The target is a bacterial YdhG-like domain-containing protein.

Target sequence: MPAKKPTTIAQYVAAAPSAGRSHLKQIYAILKSVAPDAEETIKWNTPFFVEPRFVFAFAPFKAHCAFTPNAATLAHFQKELKAYKTTKNFLQVPYADEVPEDLIRRMAIHSLEVVTARDDDSFWKTDSEQVPQ

Starting minibinder sequence: SEEEEAEELEERMIEVARAYGNYEALNLIEVLYTVMSVSFLARLLTELQNAGSDEALDAVMDKYMGEFRAYENSQDQ

This is the structural model for those sequences.
Amino acid sequence: MPAKKPTTIAQYVAAAPSAGRSHLKQIYAILKSVAPDAEETIKWNTPFFVEPRFVFAFAPFKAHCAFTPNAATLAHFQKELKAYKTTKNFLQVPYADEVPEDLIRRMAIHSLEVVTARDDDSFWKTDSEQVPQ
Amino acid sequence: SEEEEAEELEERMIEVARAYGNYEALNLIEVLYTVMSVSFLARLLTELQNAGSDEALDAVMDKYMGEFRAYENSQDQ
């Protein structure tokens, strides 16, 4: 059977190793419900939601999966995140643990609001060119 | 300091964005900025700055996403 790269996130999740497939399905369903109009794309073997820029991503690993909205969203939820494994930049969900669906939904909503509220794609501009928010 | 490193990294992201004019690359650098350390991103941006073509840019991104996956898999121990 020829090995083909998945071209949709739904295909990507269905083809994922069995250890994390259920977690990925749950996370994908949440993110799709939060951002139903976002462009779904796969780049460098990673599923992304884009509207009109990066909103959030997720990925499977050997024994955990990760959800990455952005560092600002992680900082915003830092008190609730104390109960979970995090790195500087993403939330880790071991496959042995339940997906924290309500928390991920609220984080995803926050990330979408932050991205949608930006007037332009100026995050790479110098401070002198950025308009204060 | 850490604040100074973050400002320098952001300025380098802007230089890379201007050099490539590539919205997809900017989206992915933002993802890696969100997920990885400052030192990882600095190495990534140096290689992107030196790439010189869309094919070389794609190869650099593949390399660094592969390193990210290997790092994450090693943390599952």

Every structure and binding effect here is inferred by computation, and none is measured.

## Design 1: positions 31, 58 and 69

We begin with three edits to the binder: valine 31 to asparagine, aspartate 58 to glutamine and arginine 69 to lysine. This design scores below its parent, the starting sequence.

In the parent, Asp58 hydrogen-bonds to the target's Trp44, while Arg69 bonds to target Thr46 and the Asn45 backbone and rests against Phe61. Binder Val31 has no regular partner. Lysine may be unable to reproduce arginine's spread of hydrogen bonds, but the new complex cannot be modelled reliably. We keep the parent.

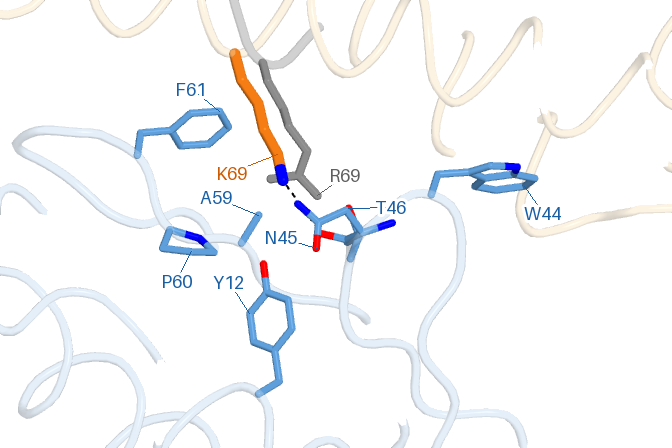
Arginine 69 to lysine, with the old side chain gray, the new one orange, and target residues including Asn45, Thr46 and Phe61 blue. The close-ups each come from a single predicted structure, whose polar contacts are dashed; the description keeps to bonds found in a majority of the models.

## Design 2: positions 28, 31, 35 and 72

Next come leucine 28 to histidine, valine 31 to asparagine, valine 35 to alanine and glutamate 72 to tyrosine. Computed binding goes down, and the edits are dropped.

Binder Leu28 lies against the target's Trp44 and Phe48, an aromatic surface that may suit polar histidine poorly. Binder Val35 only grazes target Thr87, while Glu72 meets the target's Phe61 and His64. With no trustworthy placement for the variant, we cannot divide the blame.

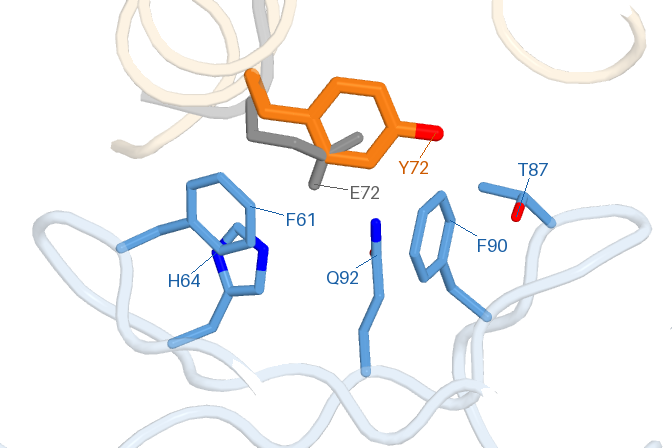
Glutamate 72 to tyrosine, near target Phe61, His64, Phe90 and Gln92.

## Design 3: position 28

Now take a single edit in helix 2, leucine 28 to methionine. The design is far superior by the score and becomes the parent.

Methionine touches the same target rings as leucine, Trp44 and Phe48, and elsewhere binder Thr34 gains a hydrogen bond to target Asn89. A plausible reading is that an unbranched, flexible hydrophobic chain fits these rings better and lets the helix settle.

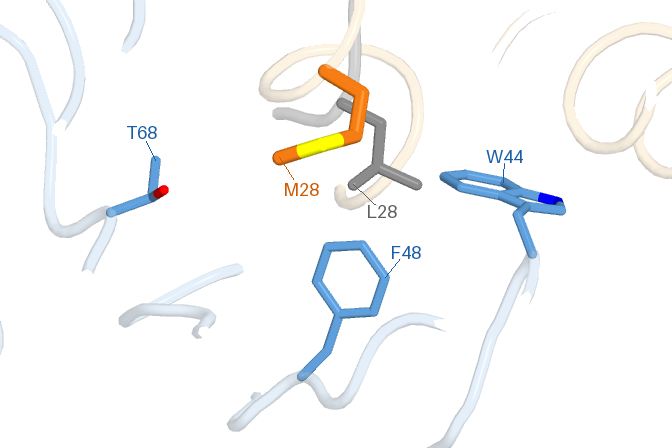
Leucine 28 to methionine beside target Trp44 and Phe48, with the old binder laid onto the new pose.

## Design 4: position 18

In helix 1, we change arginine 18 to lysine. Computed binding is essentially unchanged, and arginine stays.

Both side chains lean on the target's Trp124. Each offers a long hydrocarbon stem with a positive tip, which may be why they serve equally here.

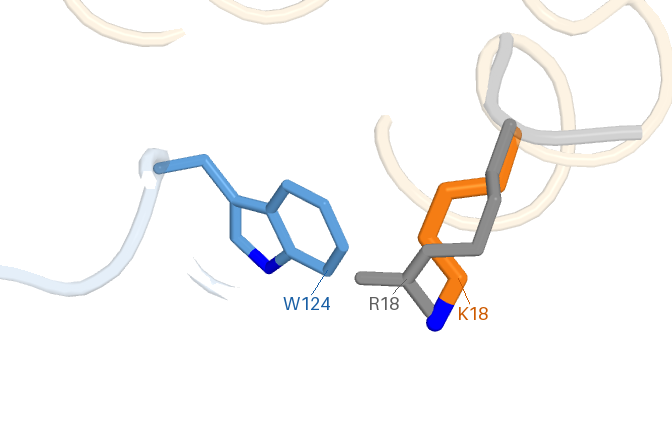
Arginine 18 to lysine, beside target Trp124.

## Design 5: positions 23, 24, 30 and 61

This design combines tyrosine 23 to glutamate, glutamate 24 to arginine, glutamate 30 to serine and methionine 61 to phenylalanine. It scores far below the parent and is set aside.

No dependable complex emerges, so look at what the parent has. Its Tyr23 lies against target Arg53 and Asp121, and its Glu24 forms a salt bridge with target Lys43. Removing the ring and putting a positive charge beside that lysine could both hurt, though neither is tested alone here.

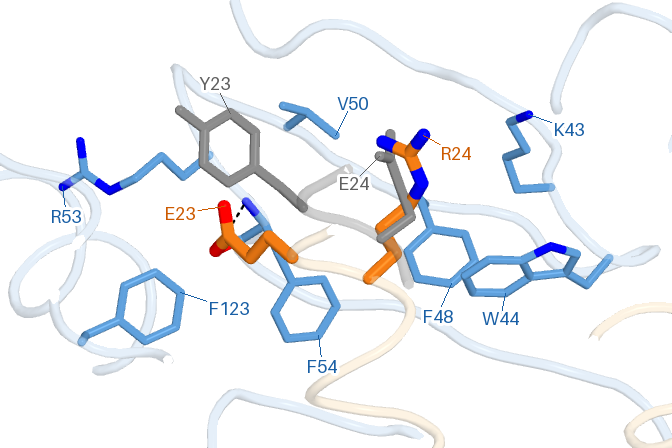
Glutamate 24 to arginine and tyrosine 23 to glutamate, near target Lys43, Trp44 and Arg53.

## Design 6: positions 24, 33 and 72

What about glutamate 24 to aspartate, tyrosine 33 to glutamine and glutamate 72 to tyrosine? The result is predicted to bind more weakly, so the parent stands.

Binder Asp24 keeps the salt bridge to target Lys43, and position 33 has no lasting contact either way. Binder Tyr72 actually reaches further, adding target His64, Phe90 and a hydrogen bond to Gln92. These contacts do not explain the loss.

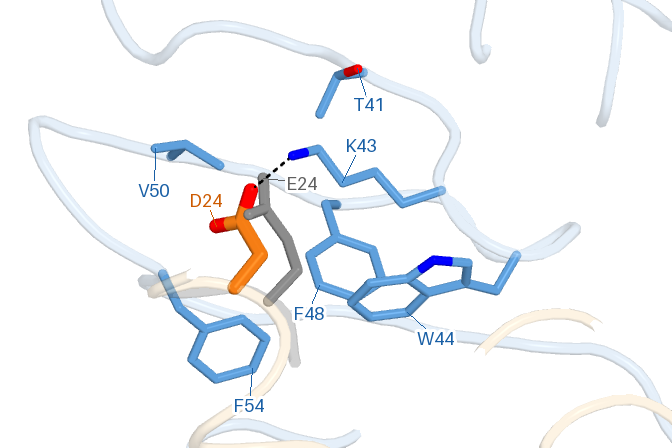
Glutamate 24 to aspartate, near target Lys43, Trp44 and Phe48.

## Design 7: position 30

Here the only edit is glutamate 30 to alanine. It is predicted to be helpful, and we carry it forward.

The glutamate, on helix 2, merely brushes target Ala71, Asn89 and Trp124, and alanine brushes only Asn89. Binder Tyr23 and Glu24 pick up target Phe54 and Val50 respectively, although binder Thr34 loses its hydrogen bond. Perhaps the edit spares the cost of partly burying a charge that has no partner.

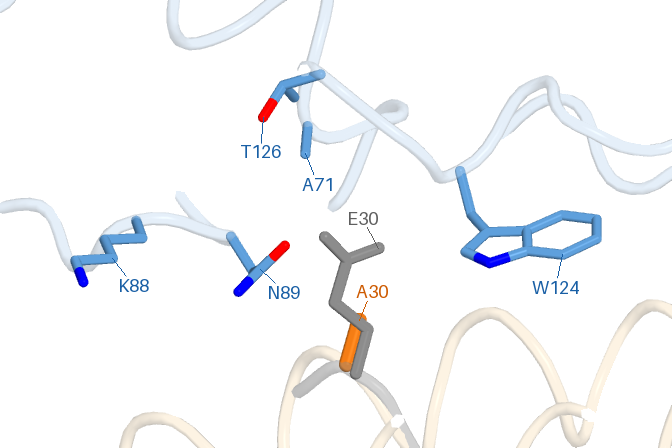
Glutamate 30 to alanine, near target Ala71, Asn89 and Trp124.

## Design 8: position 23

We next change tyrosine 23 to aspartate. This is inferior by the score, and tyrosine remains.

The tyrosine spans target Arg53, Phe54, Asp121 and Phe123, with a hydrogen bond to Asp121. Aspartate finds a bond to the target's Phe54 backbone but gives up Asp121, and binder Glu24 stops packing against target Lys43. A short acid seems a poor substitute for the ring's reach and surface.

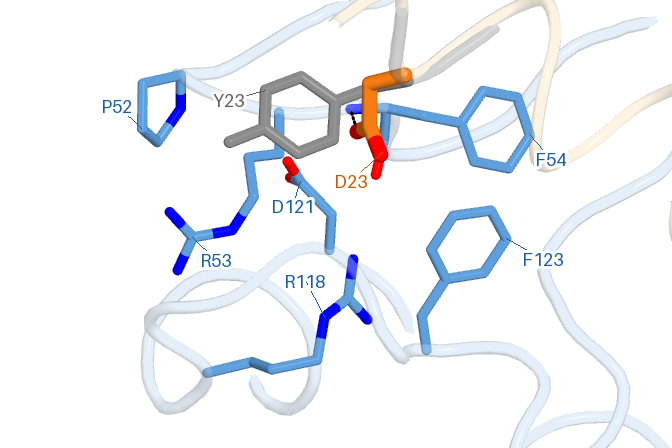
Tyrosine 23 to aspartate, among target Arg53, Phe54, Asp121 and Phe123.

## Design 9: positions 14, 18, 25 and 65

The edits are isoleucine 14 to leucine, arginine 18 to tyrosine, alanine 25 to aspartate and methionine 65 to arginine. Computed binding goes down sharply, and none is kept.

All four sites touch a target tryptophan in the parent: Ile14 and Arg18 meet Trp124, while Ala25 and Met65 meet Trp44. Replacing Trp44's nonpolar neighbours with charges is a reasonable suspect, but the modelled complex is too uncertain to tell us.

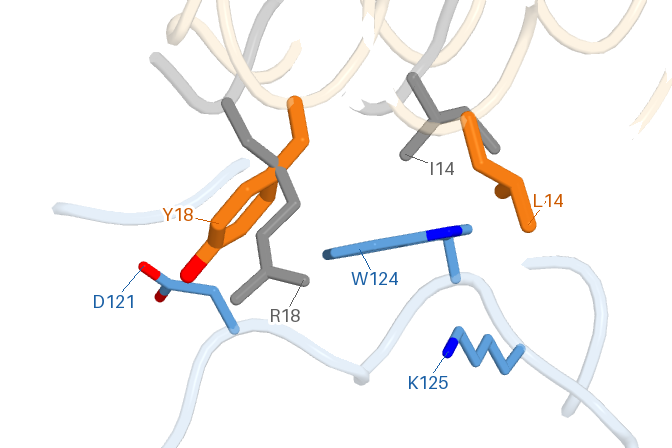
Arginine 18 to tyrosine and isoleucine 14 to leucine near target Trp124, with the variant laid onto the parent's pose.

## Design 10: position 21

Consider glycine 21 to serine, in the loop before helix 2. It is predicted to be very harmful, so glycine stays.

Neither residue holds a contact with the target. Binder Tyr23 loses target Phe54, while binder Thr34 and Phe68 gain target Asn89 and Phe90, which hardly accounts for so large a drop. Glycine allows backbone angles that other residues resist, and this turn may need them.

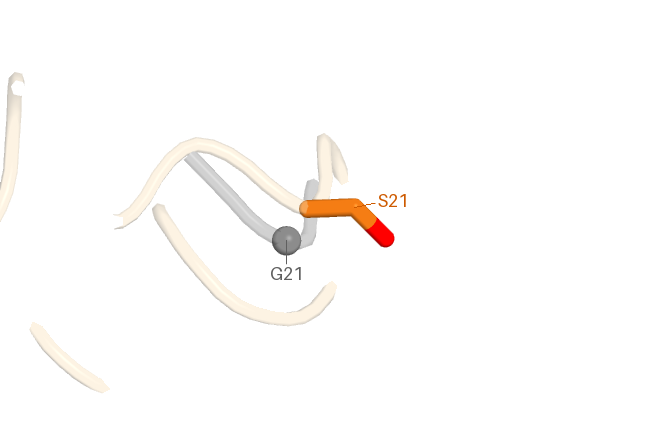
Glycine 21 to serine, with no target residue near enough to draw.

## Design 11: positions 23, 72 and 76

Now we have tyrosine 23 to phenylalanine, glutamate 72 to tyrosine and aspartate 76 to threonine. The design is far inferior by the score and is discarded.

Without the hydroxyl, binder Phe23 loses the hydrogen bond to target Asp121, and it also leaves Phe54 and Phe123. Binder Asp76 bonds to target His64 and the backbone of Lys62 and Ala63, whereas threonine just skims His64. These losses probably outweigh what binder Tyr72 adds at target Phe90 and Gln92, though that tyrosine could carry its own cost.

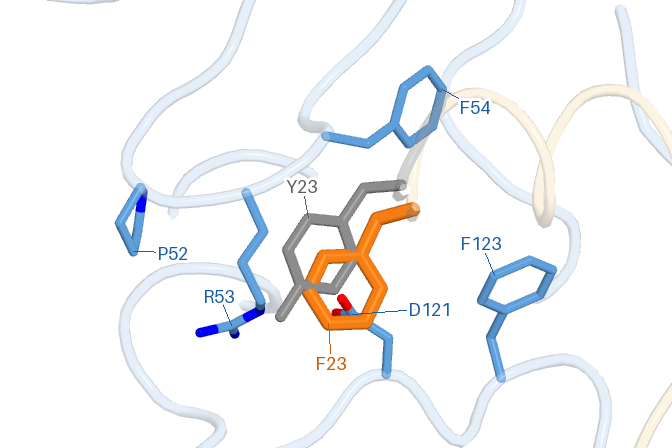
Tyrosine 23 to phenylalanine, near target Arg53 and Asp121.

## Design 12: positions 23, 61 and 69

Take tyrosine 23 to leucine, methionine 61 to phenylalanine and arginine 69 to tryptophan. Together they score below the parent, which we retain.

Of tyrosine's target partners, leucine keeps only Arg53. Binder Phe61 still meets target Trp44. Binder Trp69 spreads onto target Ala59 and Pro60 but lacks arginine's hydrogen bond to the Trp44 backbone. Extra nonpolar contact apparently fails to repay these losses.

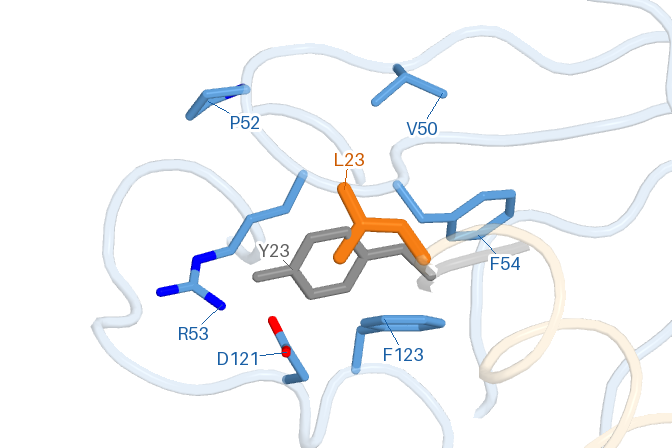
Tyrosine 23 to leucine, near target Arg53, Phe54 and Asp121.

## Design 13: positions 14, 27 and 34

This time the edits are isoleucine 14 to methionine, asparagine 27 to glutamate and threonine 34 to serine. Computed binding goes up, giving us a new parent.

Binder Glu27 keeps asparagine's contact with target Phe54, adds Phe123 and forms a salt bridge with Arg118. Binder Met14 stays on target Trp124, and Ser34 only grazes the target loop where threonine rested on Lys88. Binder Met28 also gains target Phe54, as Tyr23 lets go of it. The salt bridge is an attractive explanation, but credit belongs to the set.

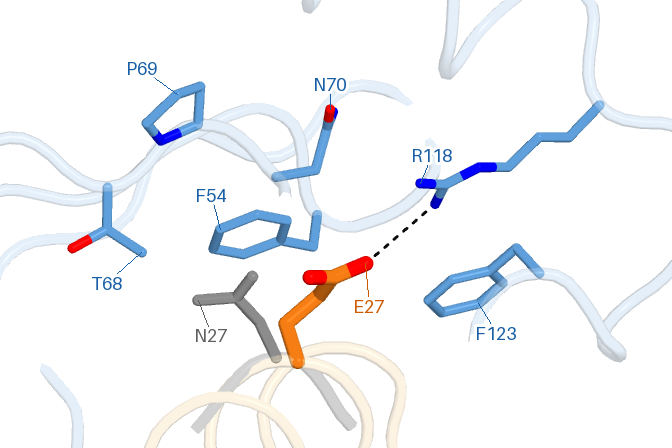
Asparagine 27 to glutamate, near target Phe54, Arg118 and Phe123.

## Design 14: position 26

We turn to leucine 26 to proline. The design is predicted to bind more weakly, and leucine is kept.

The side chain's contact shifts from target Phe123 to Trp124, and binder Tyr23 loses its hold on target Asp121. Proline cannot donate a backbone hydrogen bond, so it may distort this part of helix 2.

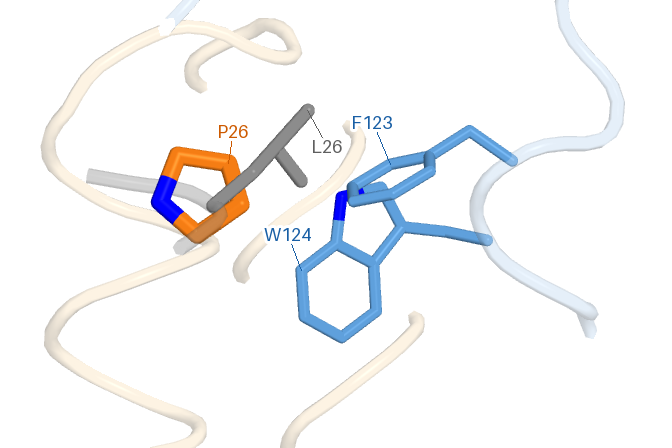
Leucine 26 to proline, beside target Phe123 and Trp124.

## Design 15: positions 27, 30, 70 and 72

Here we combine glutamate 27 to aspartate, alanine 30 to serine, alanine 70 to lysine and glutamate 72 to methionine. This scores above the parent and replaces it.

Binder Ser30 gains a hydrogen bond to target Asn89. Binder Met72 gives up hydrogen bonds to target His64 and Gln92 but touches Phe90 as well as Phe61, a natural setting for methionine. Binder Asp27 stays against target Phe54 and Phe123 without the Arg118 salt bridge, so that bridge looks dispensable, as does the hydrogen bond from binder Tyr23 to target Asp121, which also goes. Binder Lys70 has no regular partner. We cannot isolate any one edit's contribution.

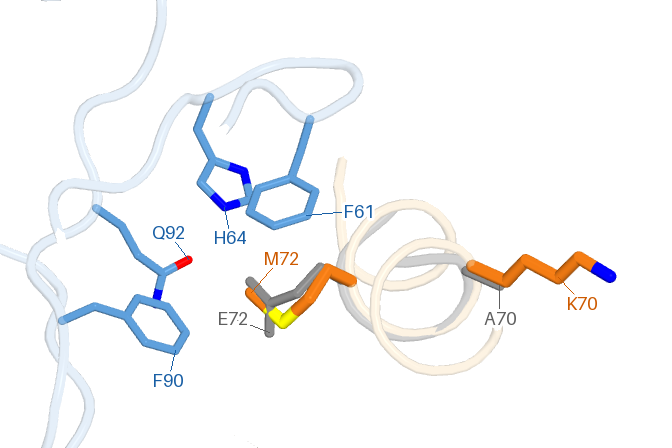
Glutamate 72 to methionine and alanine 70 to lysine, with target Phe61, His64, Phe90 and Gln92.

## Design 16: position 31

Next is valine 31 to alanine. The edit is predicted to be harmful and is dropped.

In this parent, valine nestles against target Asn89 and Phe90. Alanine reaches only Asn89, and binder Glu10 slips off target Trp124. Valine's branched tip probably fills useful space beside the phenylalanine ring.

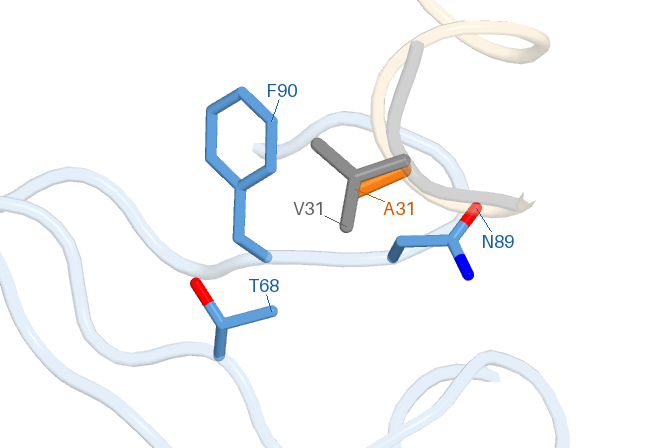
Valine 31 to alanine, near target Asn89 and Phe90.

## Design 17: position 32

One residue along, we change leucine 32 to methionine. Computed binding falls steeply, so the parent stays.

Neither side chain engages the target consistently. Yet binder Glu11 loses its hydrogen bond to target Trp124 and its salt bridge to Lys125, and binder Glu24 loses packing against target Lys43. The effect is presumably indirect, perhaps through how the binder's helices fit together.

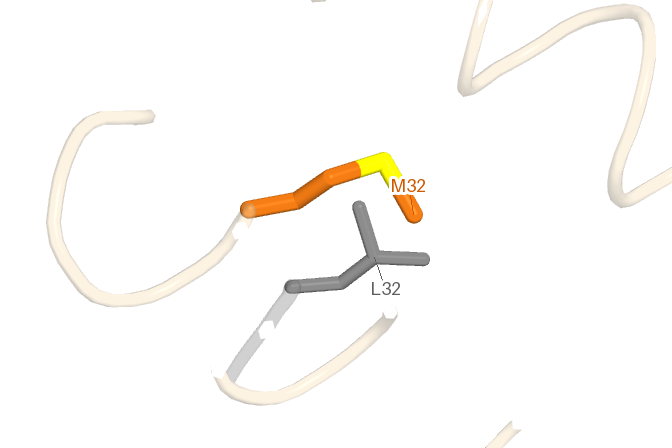
Leucine 32 to methionine, with no target residue within drawing range.

## Design 18: position 23

On the current parent, we revisit tyrosine 23 to aspartate. It scores far below that parent and is not kept.

Aspartate makes a salt bridge with target Arg53 but loses Asp121. Binder Glu11 also loses its polar links, and binder Met28 leaves target Phe54. As in design 8, a new polar interaction seems unable to replace the ring, and the target's acidic Asp121 may disfavor another acid nearby.

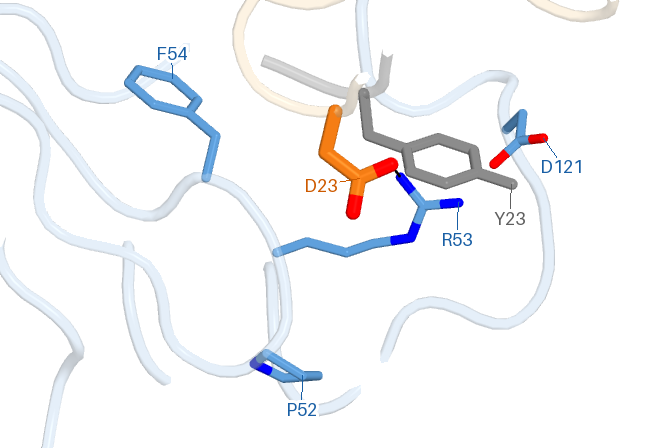
Tyrosine 23 to aspartate, near target Arg53, Phe54 and Asp121.

## Design 19: position 21

We also revisit glycine 21 to serine. The design is predicted to bind much more weakly, and glycine remains.

The position still has no direct partner, but binder Glu10 and Glu11 lose interactions with the target's Trp124 and Lys125 region. That fits the idea of a loop whose shape positions the neighbouring helices.

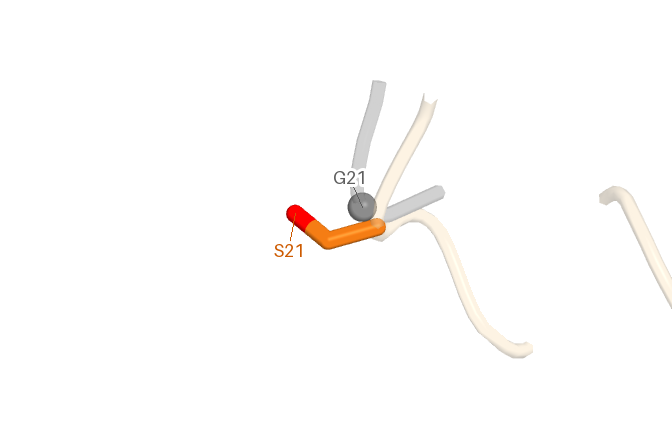
Glycine 21 to serine, with no target residue close enough to appear.

## What the target wants

The best overall is design 15, predicted to bind far more tightly than the start. It carries Met14, Asp27, Met28, Ser30, Ser34, Lys70 and Met72.

Final sequence: SEEEEAEELEERMMEVARAYGNYEALDMISVLYSVMSVSFLARLLTELQNAGSDEALDAVMDKYMGEFRKYMNSQDQ

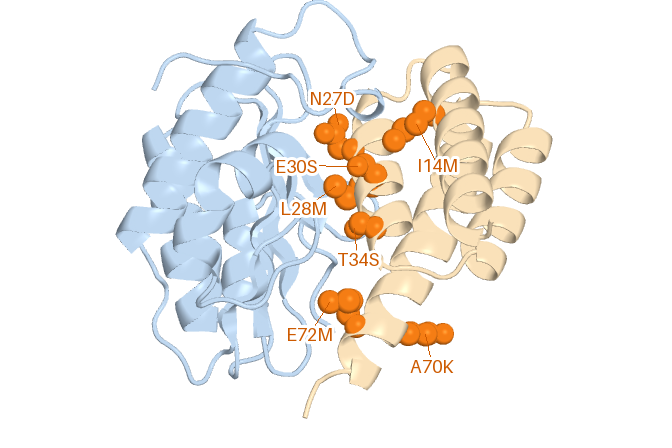
The whole final complex, with the target pale blue, the binder pale orange and side chains that differ from the start as orange spheres.

The predictions favor a binder that covers the target's aromatic side chains. Target Trp44 is surrounded by binder Ala25, Met28, Met61 and Met65, and methionine at 28 is the clearest single gain. Target Trp124 takes binder Met14 and a long basic residue at 18. Target Phe61 and Phe90 form a patch covered by binder Val31, Val35, Phe68 and Met72.

Around these patches, the predictions favor tyrosine at 23 against target Arg53 and Asp121, and a small uncharged residue at 30 facing target Asn89. The best design also keeps binder Glu24 and Glu11 paired with target Lys43 and Lys125, and binder Arg69 and Asp76 bonded to the target's backbone, although none of these is tested alone.

The predictions argue against aspartate at 23, proline at 26 and alanine at 31. Less certainly, since the evidence comes from combined edits, they disfavor tyrosine at 72, a positive charge at 24 and new charges around target Trp44. They also favor keeping binder Gly21 and Leu32, which appear to support the interface without being part of it.